# Design review: a minibinder against a CRM domain-containing protein

## The starting design

The starting design was a 71-residue, three-helix minibinder directed at a CRM domain-containing protein from Pseudomonadota.

Target sequence: MLQISSAQRRELRAKAHDLNPVVSIAENGLTEGVLKEIEMNLNAHELIKIRVYGDSRENRLAYYEQICARLGAAPVQHIGKLLVVFRPIPAEIAAVNAKKAPKPRRPIPAAPRKSKRAFQG

Starting binder sequence: SPEVAELLRRYNDFYAEEVRRRGPDNIDMRELYRAKRRHLAELARQYPGERARAYAERMIENVDEVLRELQ

All structures and changes in binding described here were computed, and none was measured.

On the binder's first helix, Leu8 lay against target Ala44 and His45, while Tyr15 covered target Pro21, Val22 and Val23 and hydrogen-bonded to Ser24. The following loop met target Arg51 and Tyr53, with binder Asp25 forming a salt bridge to the arginine. From the second helix, Met29 touched target Ala26 and Tyr53, while Tyr33 and Lys36 engaged target Glu37. The third helix ran along the target from Thr31 to Met40.

The starting design served as the first lead. Each variant was made from the current lead and compared with it, and all mutations refer to the binder.

## Y15V

The Y15V variant was predicted to bind about as well as the current lead and was not adopted. Tyr15 had covered target Pro21 through Val23 and hydrogen-bonded to Ser24, whereas the short, nonpolar valine only grazed Val22. The contacts did not explain why losing so much cost so little.

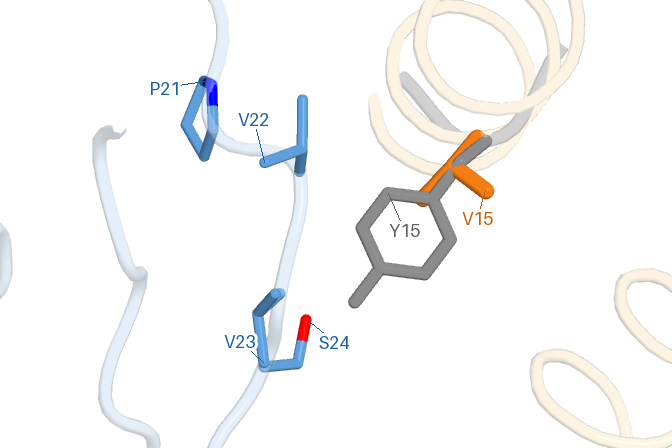
Y15V beside target Pro21, Val22, Val23 and Ser24, with the old side chain gray, the new one orange and target residues blue. These views use one predicted model apiece and draw its polar contacts as dashes; the text goes by what most predictions agree on, which may be fewer bonds.

## Y15F, E65A and V66A

Against the current lead, Y15F with E65A and V66A likely lost on binding, and the variant could not be placed reliably. The mutations removed the Tyr15 hydroxyl near target Ser24, the Glu65 salt bridge to target Lys36 and part of the bulk that Val66 set against target Gly33. Their effects could not be separated.

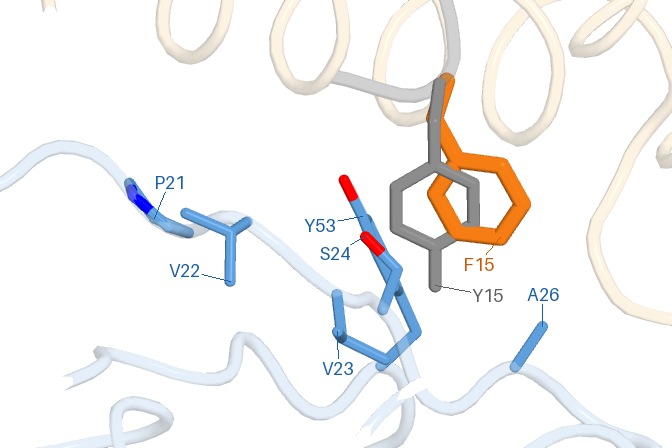
Y15F near target Pro21 through Ser24, Ala26 and Tyr53.

## L8N, M29H and Y55W

Carrying L8N, M29H and Y55W, the modelled complex appeared less stable than that of the current lead, and its arrangement was uncertain. Asparagine replaced a hydrophobic leucine beside target Ala44 and His45, histidine replaced the methionine at target Ala26 and Tyr53, and tryptophan lacked the hydroxyl Tyr55 had offered the backbone of target Met40. Any of these could have contributed.

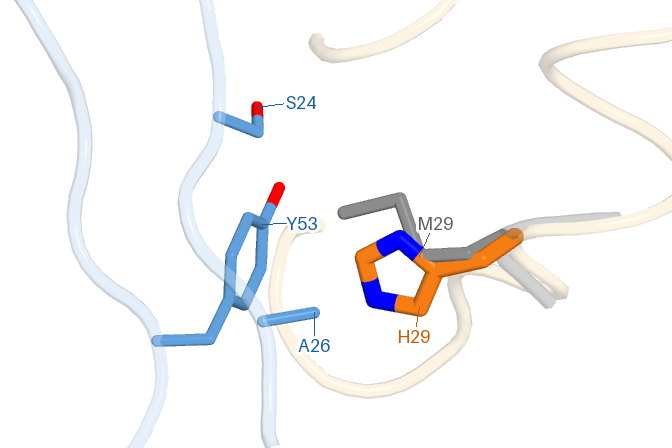
M29H near target Ser24, Ala26 and Tyr53, with the variant overlaid on the earlier design's pose.

## K36H, M59V and E65L

The variant with K36H, M59V and E65L was expected to bind less avidly than the current lead and had no dependable binding mode. Binder Lys36 had paired with target Glu37, and binder Glu65 with target Lys36. Giving up those charges while shortening Met59, which rested on target Met40, may have removed too much support at once.

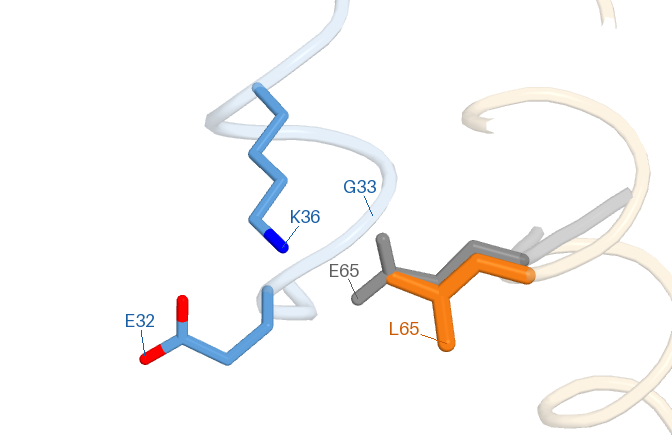
E65L near target Glu32, Gly33 and Lys36, with the variant superimposed on the earlier design's pose.

## L8F, Y33F and R58Y

The combination of L8F, Y33F and R58Y likely lost to the current lead on binding, and its position on the target was unresolved. It enlarged the side chain facing target Ala44 and His45, removed the Tyr33 hydroxyl that bonded to target Glu37, and put a ring where Arg58 had brushed target Met40. The lost hydrogen bond was a plausible but unproven cause.

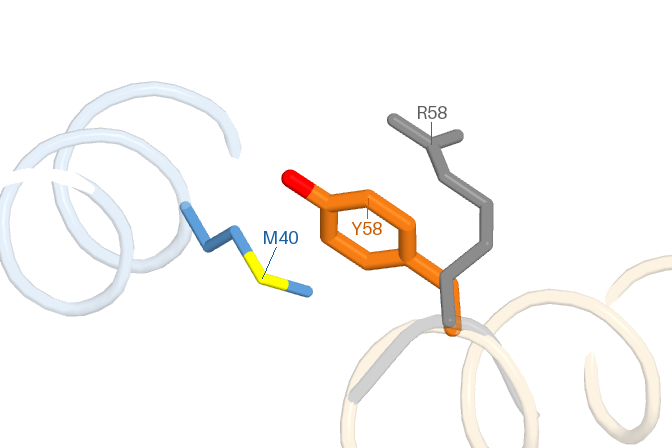
R58Y beside target Met40, with the variant overlaid on the earlier design's pose.

## K36L, M59F and E65P

With K36L, M59F and E65P, the predicted complex appeared less stable than that of the current lead, and no trustworthy placement emerged. The charges that paired with target Glu37 and Lys36 were again removed, and a rigid ring replaced the methionine facing target Met40. Proline, lacking a backbone amide hydrogen, may also have disturbed the binder's third helix.

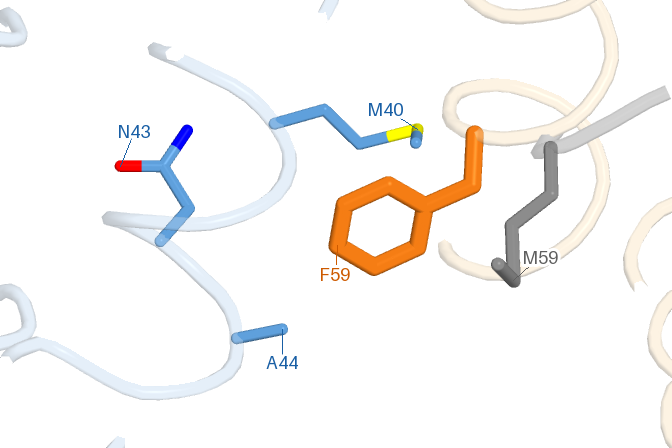
M59F near target Met40, Asn43 and Ala44.

## M29A

The M29A variant was predicted to bind less avidly than the current lead, and how it would dock was unclear. Met29 had reached target Ala26 and Tyr53. Alanine was probably too short to cover that patch, and this single mutation suggested that the position mattered.

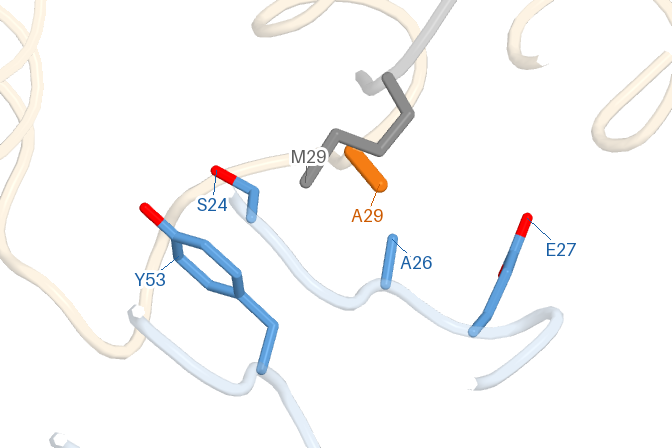
M29A near target Ser24, Ala26, Glu27 and Tyr53.

## L8F

Against the current lead, L8F alone likely won on binding, and it became the new lead. Leucine had touched target Ala44 and His45, while phenylalanine settled against His45. Binder Met29 also exchanged its contact with target Tyr53 for one with Ser24. The broad ring may have fitted the histidine better, although the contacts showed no obvious gain. The earlier combination containing L8F had therefore concealed a useful mutation.

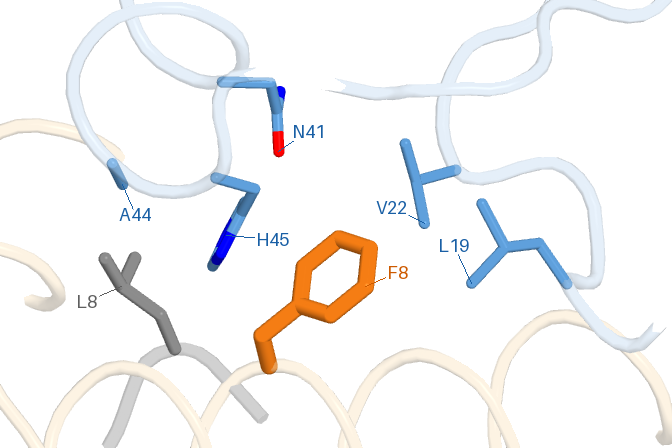
L8F among target Leu19, Val22, Asn41, Ala44 and His45.

## P24E and M29H

Carrying P24E and M29H, the modelled complex appeared more stable than that of the current lead, and both mutations were kept. Pro24 had made a backbone hydrogen bond to target Arg51. Glu24 instead formed a salt bridge with that arginine and a backbone hydrogen bond to target Tyr53. His29 lay against target Ala26 and Tyr53, where Met29 had touched Ser24 and Ala26.

The binder also shifted, bringing its Val66 against target Val34. Charge pairing and ring contact were both plausible benefits, but neither was tested alone.

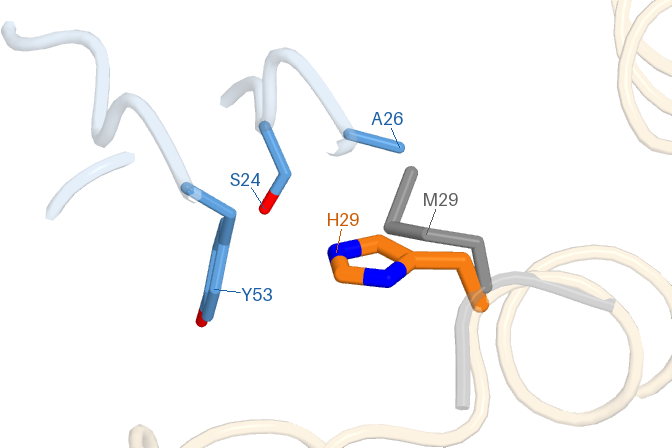
M29H near target Ser24, Ala26 and Tyr53, with the old binder overlaid on the new pose.

## Y15F

The Y15F variant was expected to bind less avidly than the current lead and was set aside. Phenylalanine stayed against target Pro21 and Val22 but lost Val23 and the hydrogen bonding to Ser24. Binder Asn12 also lost its bond to target His45, although new contacts appeared elsewhere. The hydroxyl may have helped seat a large ring here, but the earlier tie with valine argued against its being essential.

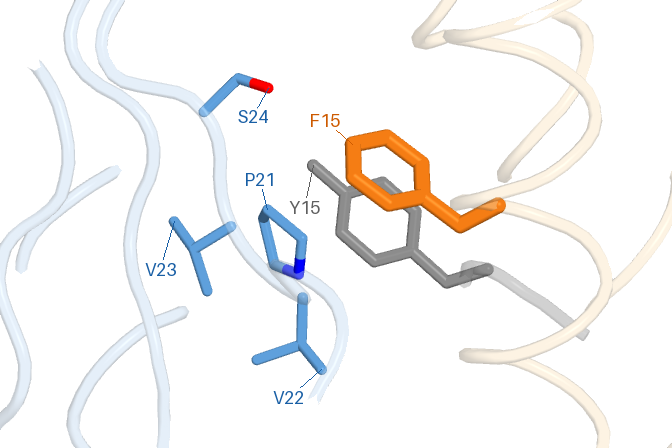
Y15F beside target Pro21, Val22, Val23 and Ser24.

## E24K and E42A

Against the current lead, E24K with E42A likely lost on binding by a wide margin. Lys24 kept the backbone bond to target Tyr53 and still touched Arg51, but the salt bridge was gone, and binder Val66 lost target Val34. Position 42 had no lasting target contact with either side chain. A positive charge beside the arginine was the likelier cause, though E42A could have acted indirectly.

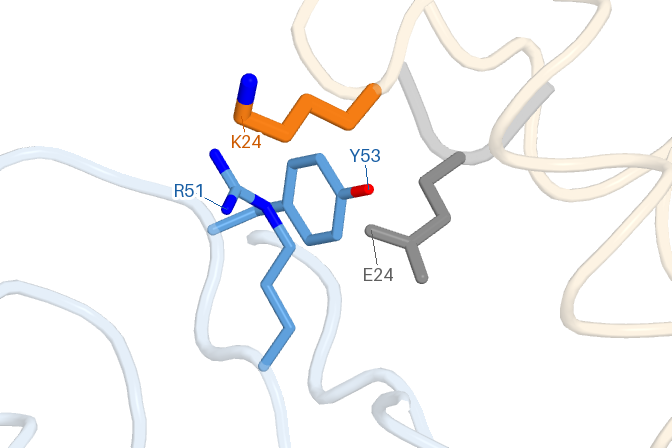
E24K beside target Arg51 and Tyr53.

## N12K, E17Y and H29L

With N12K, E17Y and H29L, the predicted complex appeared far less stable than that of the current lead. Lys12 still touched target Val22 but lost the hydrogen bonds Asn12 had made to Asn41 and His45. Tyr17 reached target Pro112 and Lys114 from a previously unengaged position, and Leu29 kept the histidine's contacts with target Ala26 and Tyr53. Losing the asparagine's compact amide was a reasonable suspect, but that change was not isolated.

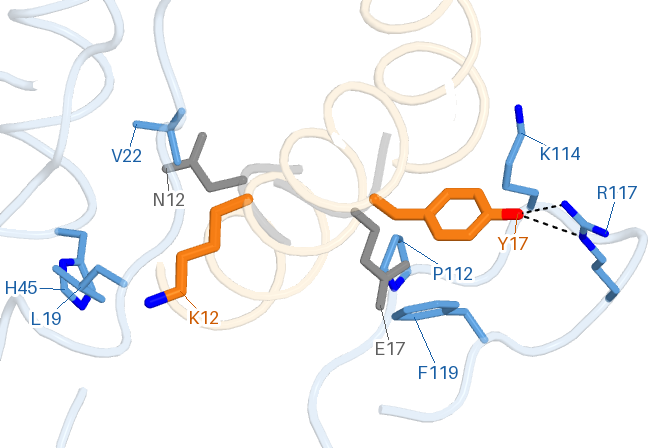
N12K and E17Y near target Leu19, Val22, His45, Pro112 and Lys114.

## R30V

The R30V variant was predicted to bind more avidly than the current lead and replaced it. Neither arginine nor valine at this position in the second helix made a persistent target contact, so the interface offered no explanation. Removing a positive charge may have helped against a target rich in lysine and arginine.

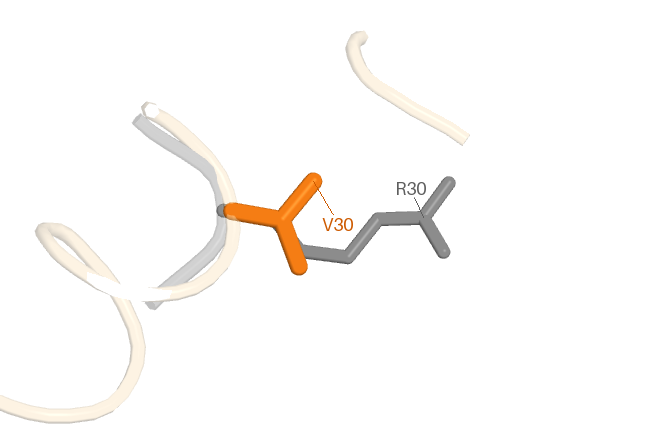
R30V, with no target residue near enough to be drawn.

## F8I

Against the current lead, F8I likely tied on binding, so phenylalanine stayed. In this background Phe8 touched target Met40, Asn41, Ala44 and His45, while isoleucine retained only Ala44 and His45. The site apparently did not require an aromatic ring, although the contacts did not reveal why isoleucine matched it when leucine had earlier fallen short.

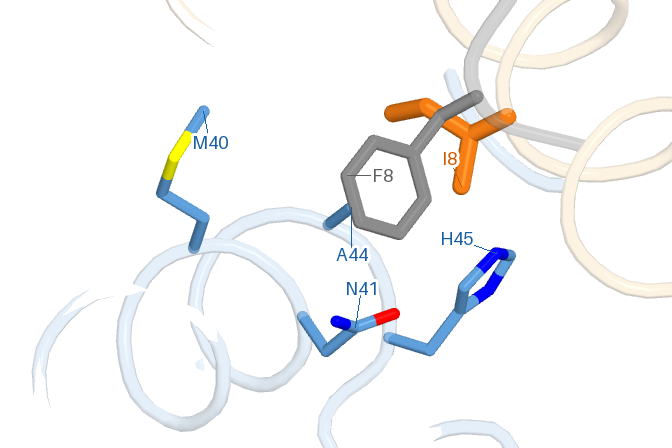
F8I beside target Met40, Asn41, Ala44 and His45.

## H29I

Carrying H29I, the modelled complex appeared less stable than that of the current lead, and histidine was retained. Isoleucine kept target Ala26 but lost Tyr53. Binder Glu24 switched its backbone hydrogen bond from target Tyr53 to Arg51, and binder Leu70 gained target Asn28. The branched side chain may have fitted this patch less well than the flat imidazole.

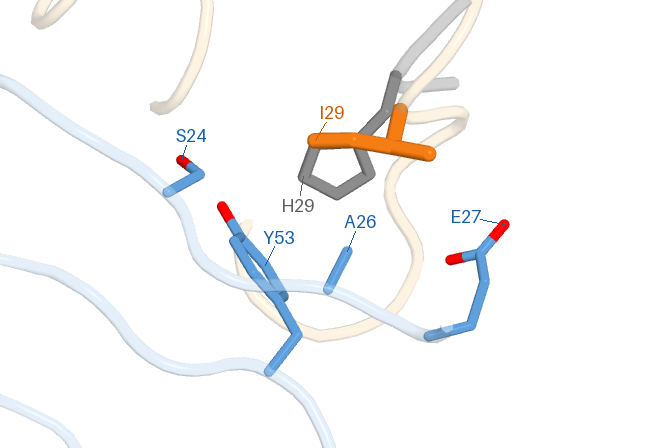
H29I near target Ser24, Ala26, Glu27 and Tyr53.

## E3M, E6D and E65R

The variant with E3M, E6D and E65R was expected to bind more avidly than the current lead, and all three were carried forward. Met3 reached target Pro102, where Glu3 had made no stable contact, and Asp6 rested on target Ala101, which Glu6 had only skimmed. Arg65 gave up the salt bridge to target Lys36 and lay against Glu32 and Gly33.

Binder Ser1 gained a backbone hydrogen bond to target Asn97, and binder Tyr11 bonded to target Glu37. Meanwhile, binder Tyr15 lost its bond to the target Ser24 backbone, and binder Asn62 traded contacts with target Glu37 and Met40 for Gly33. Closer contact at the binder's N-terminus may have helped, but no single mutation could be credited.

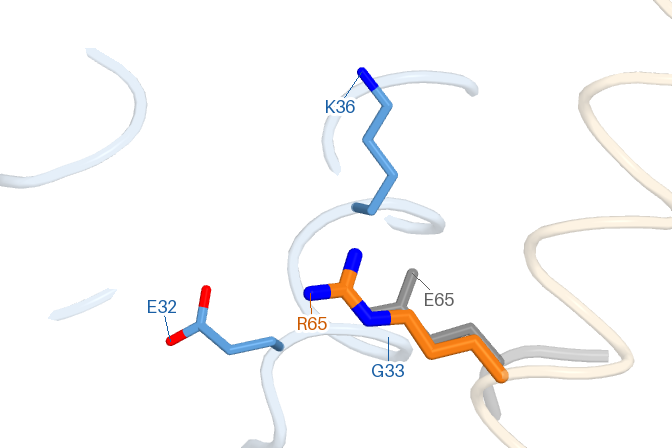
E65R beside target Glu32, Gly33 and Lys36.

## S1Y

Against the current lead, S1Y likely lost heavily on binding and was not kept. The backbone hydrogen bond from Ser1 to target Asn97 disappeared, and tyrosine made only glancing contact there. Binder Met3 and Asp6 also lost target Pro102 and Ala101, suggesting that the bulky ring disrupted the fit of the whole N-terminal end.

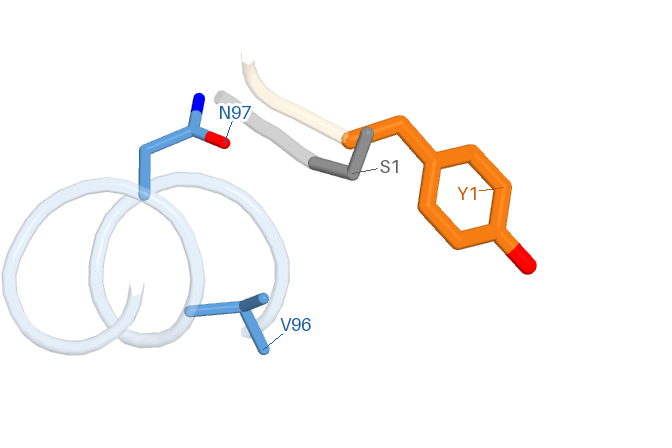
S1Y beside target Val96 and Asn97.

## The final design

The best design carried E3M, E6D, L8F, P24E, M29H, R30V and E65R. It was predicted to bind far better than the starting design, and its interface was modelled with confidence.

Final binder sequence: SPMVADLFRRYNDFYAEEVRRRGEDNIDHVELYRAKRRHLAELARQYPGERARAYAERMIENVDRVLRELQ

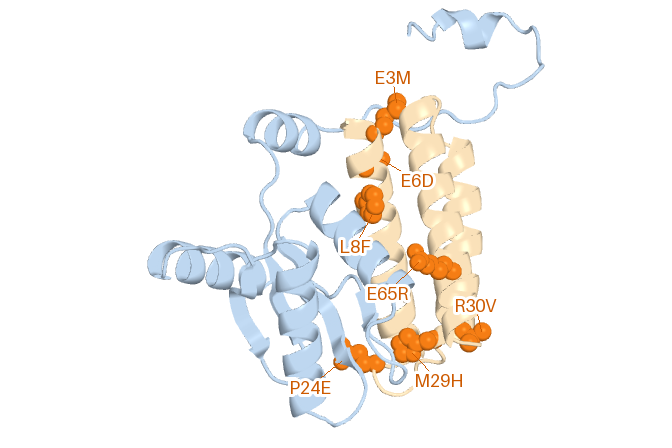
The final complex, with the target pale blue, the binder pale orange and side chains that differ from the start as orange spheres.

## What the predictions favored

Along the binder's first helix, the predictions favored a bulky hydrophobic residue at position 8, phenylalanine or isoleucine, facing the target helix around Ala44. Asn12 supplied hydrogen bonds to target Asn41 and His45. At position 15, beside target Pro21 through Ser24, tyrosine did better than phenylalanine, although valine was tolerated in the starting background. Position 1 favored small serine over tyrosine, with Met3 and Asp6 lying against target Pro102 and Ala101.

Near target Arg51, the best design had acidic residues at binder positions 24 and 25, and the variant with lysine at 24 fared badly. Position 29 seemed to need enough reach to cover target Ala26 and Tyr53, with histidine preferred to isoleucine and methionine to alanine. Valine was favored over arginine at position 30, outside the interface.

Target Glu37 was met by the hydroxyls of binder Tyr11 and Tyr33 and the positive charge of binder Lys36. The third helix set Met59 against target Met40, and Asn62, Arg65, Val66 and Glu69 around target Gly33. The original salt bridge from position 65 appeared dispensable. Every variant that removed a partner of target Glu37 was predicted to bind less well, so those partners seemed worth preserving, though each loss came with other mutations.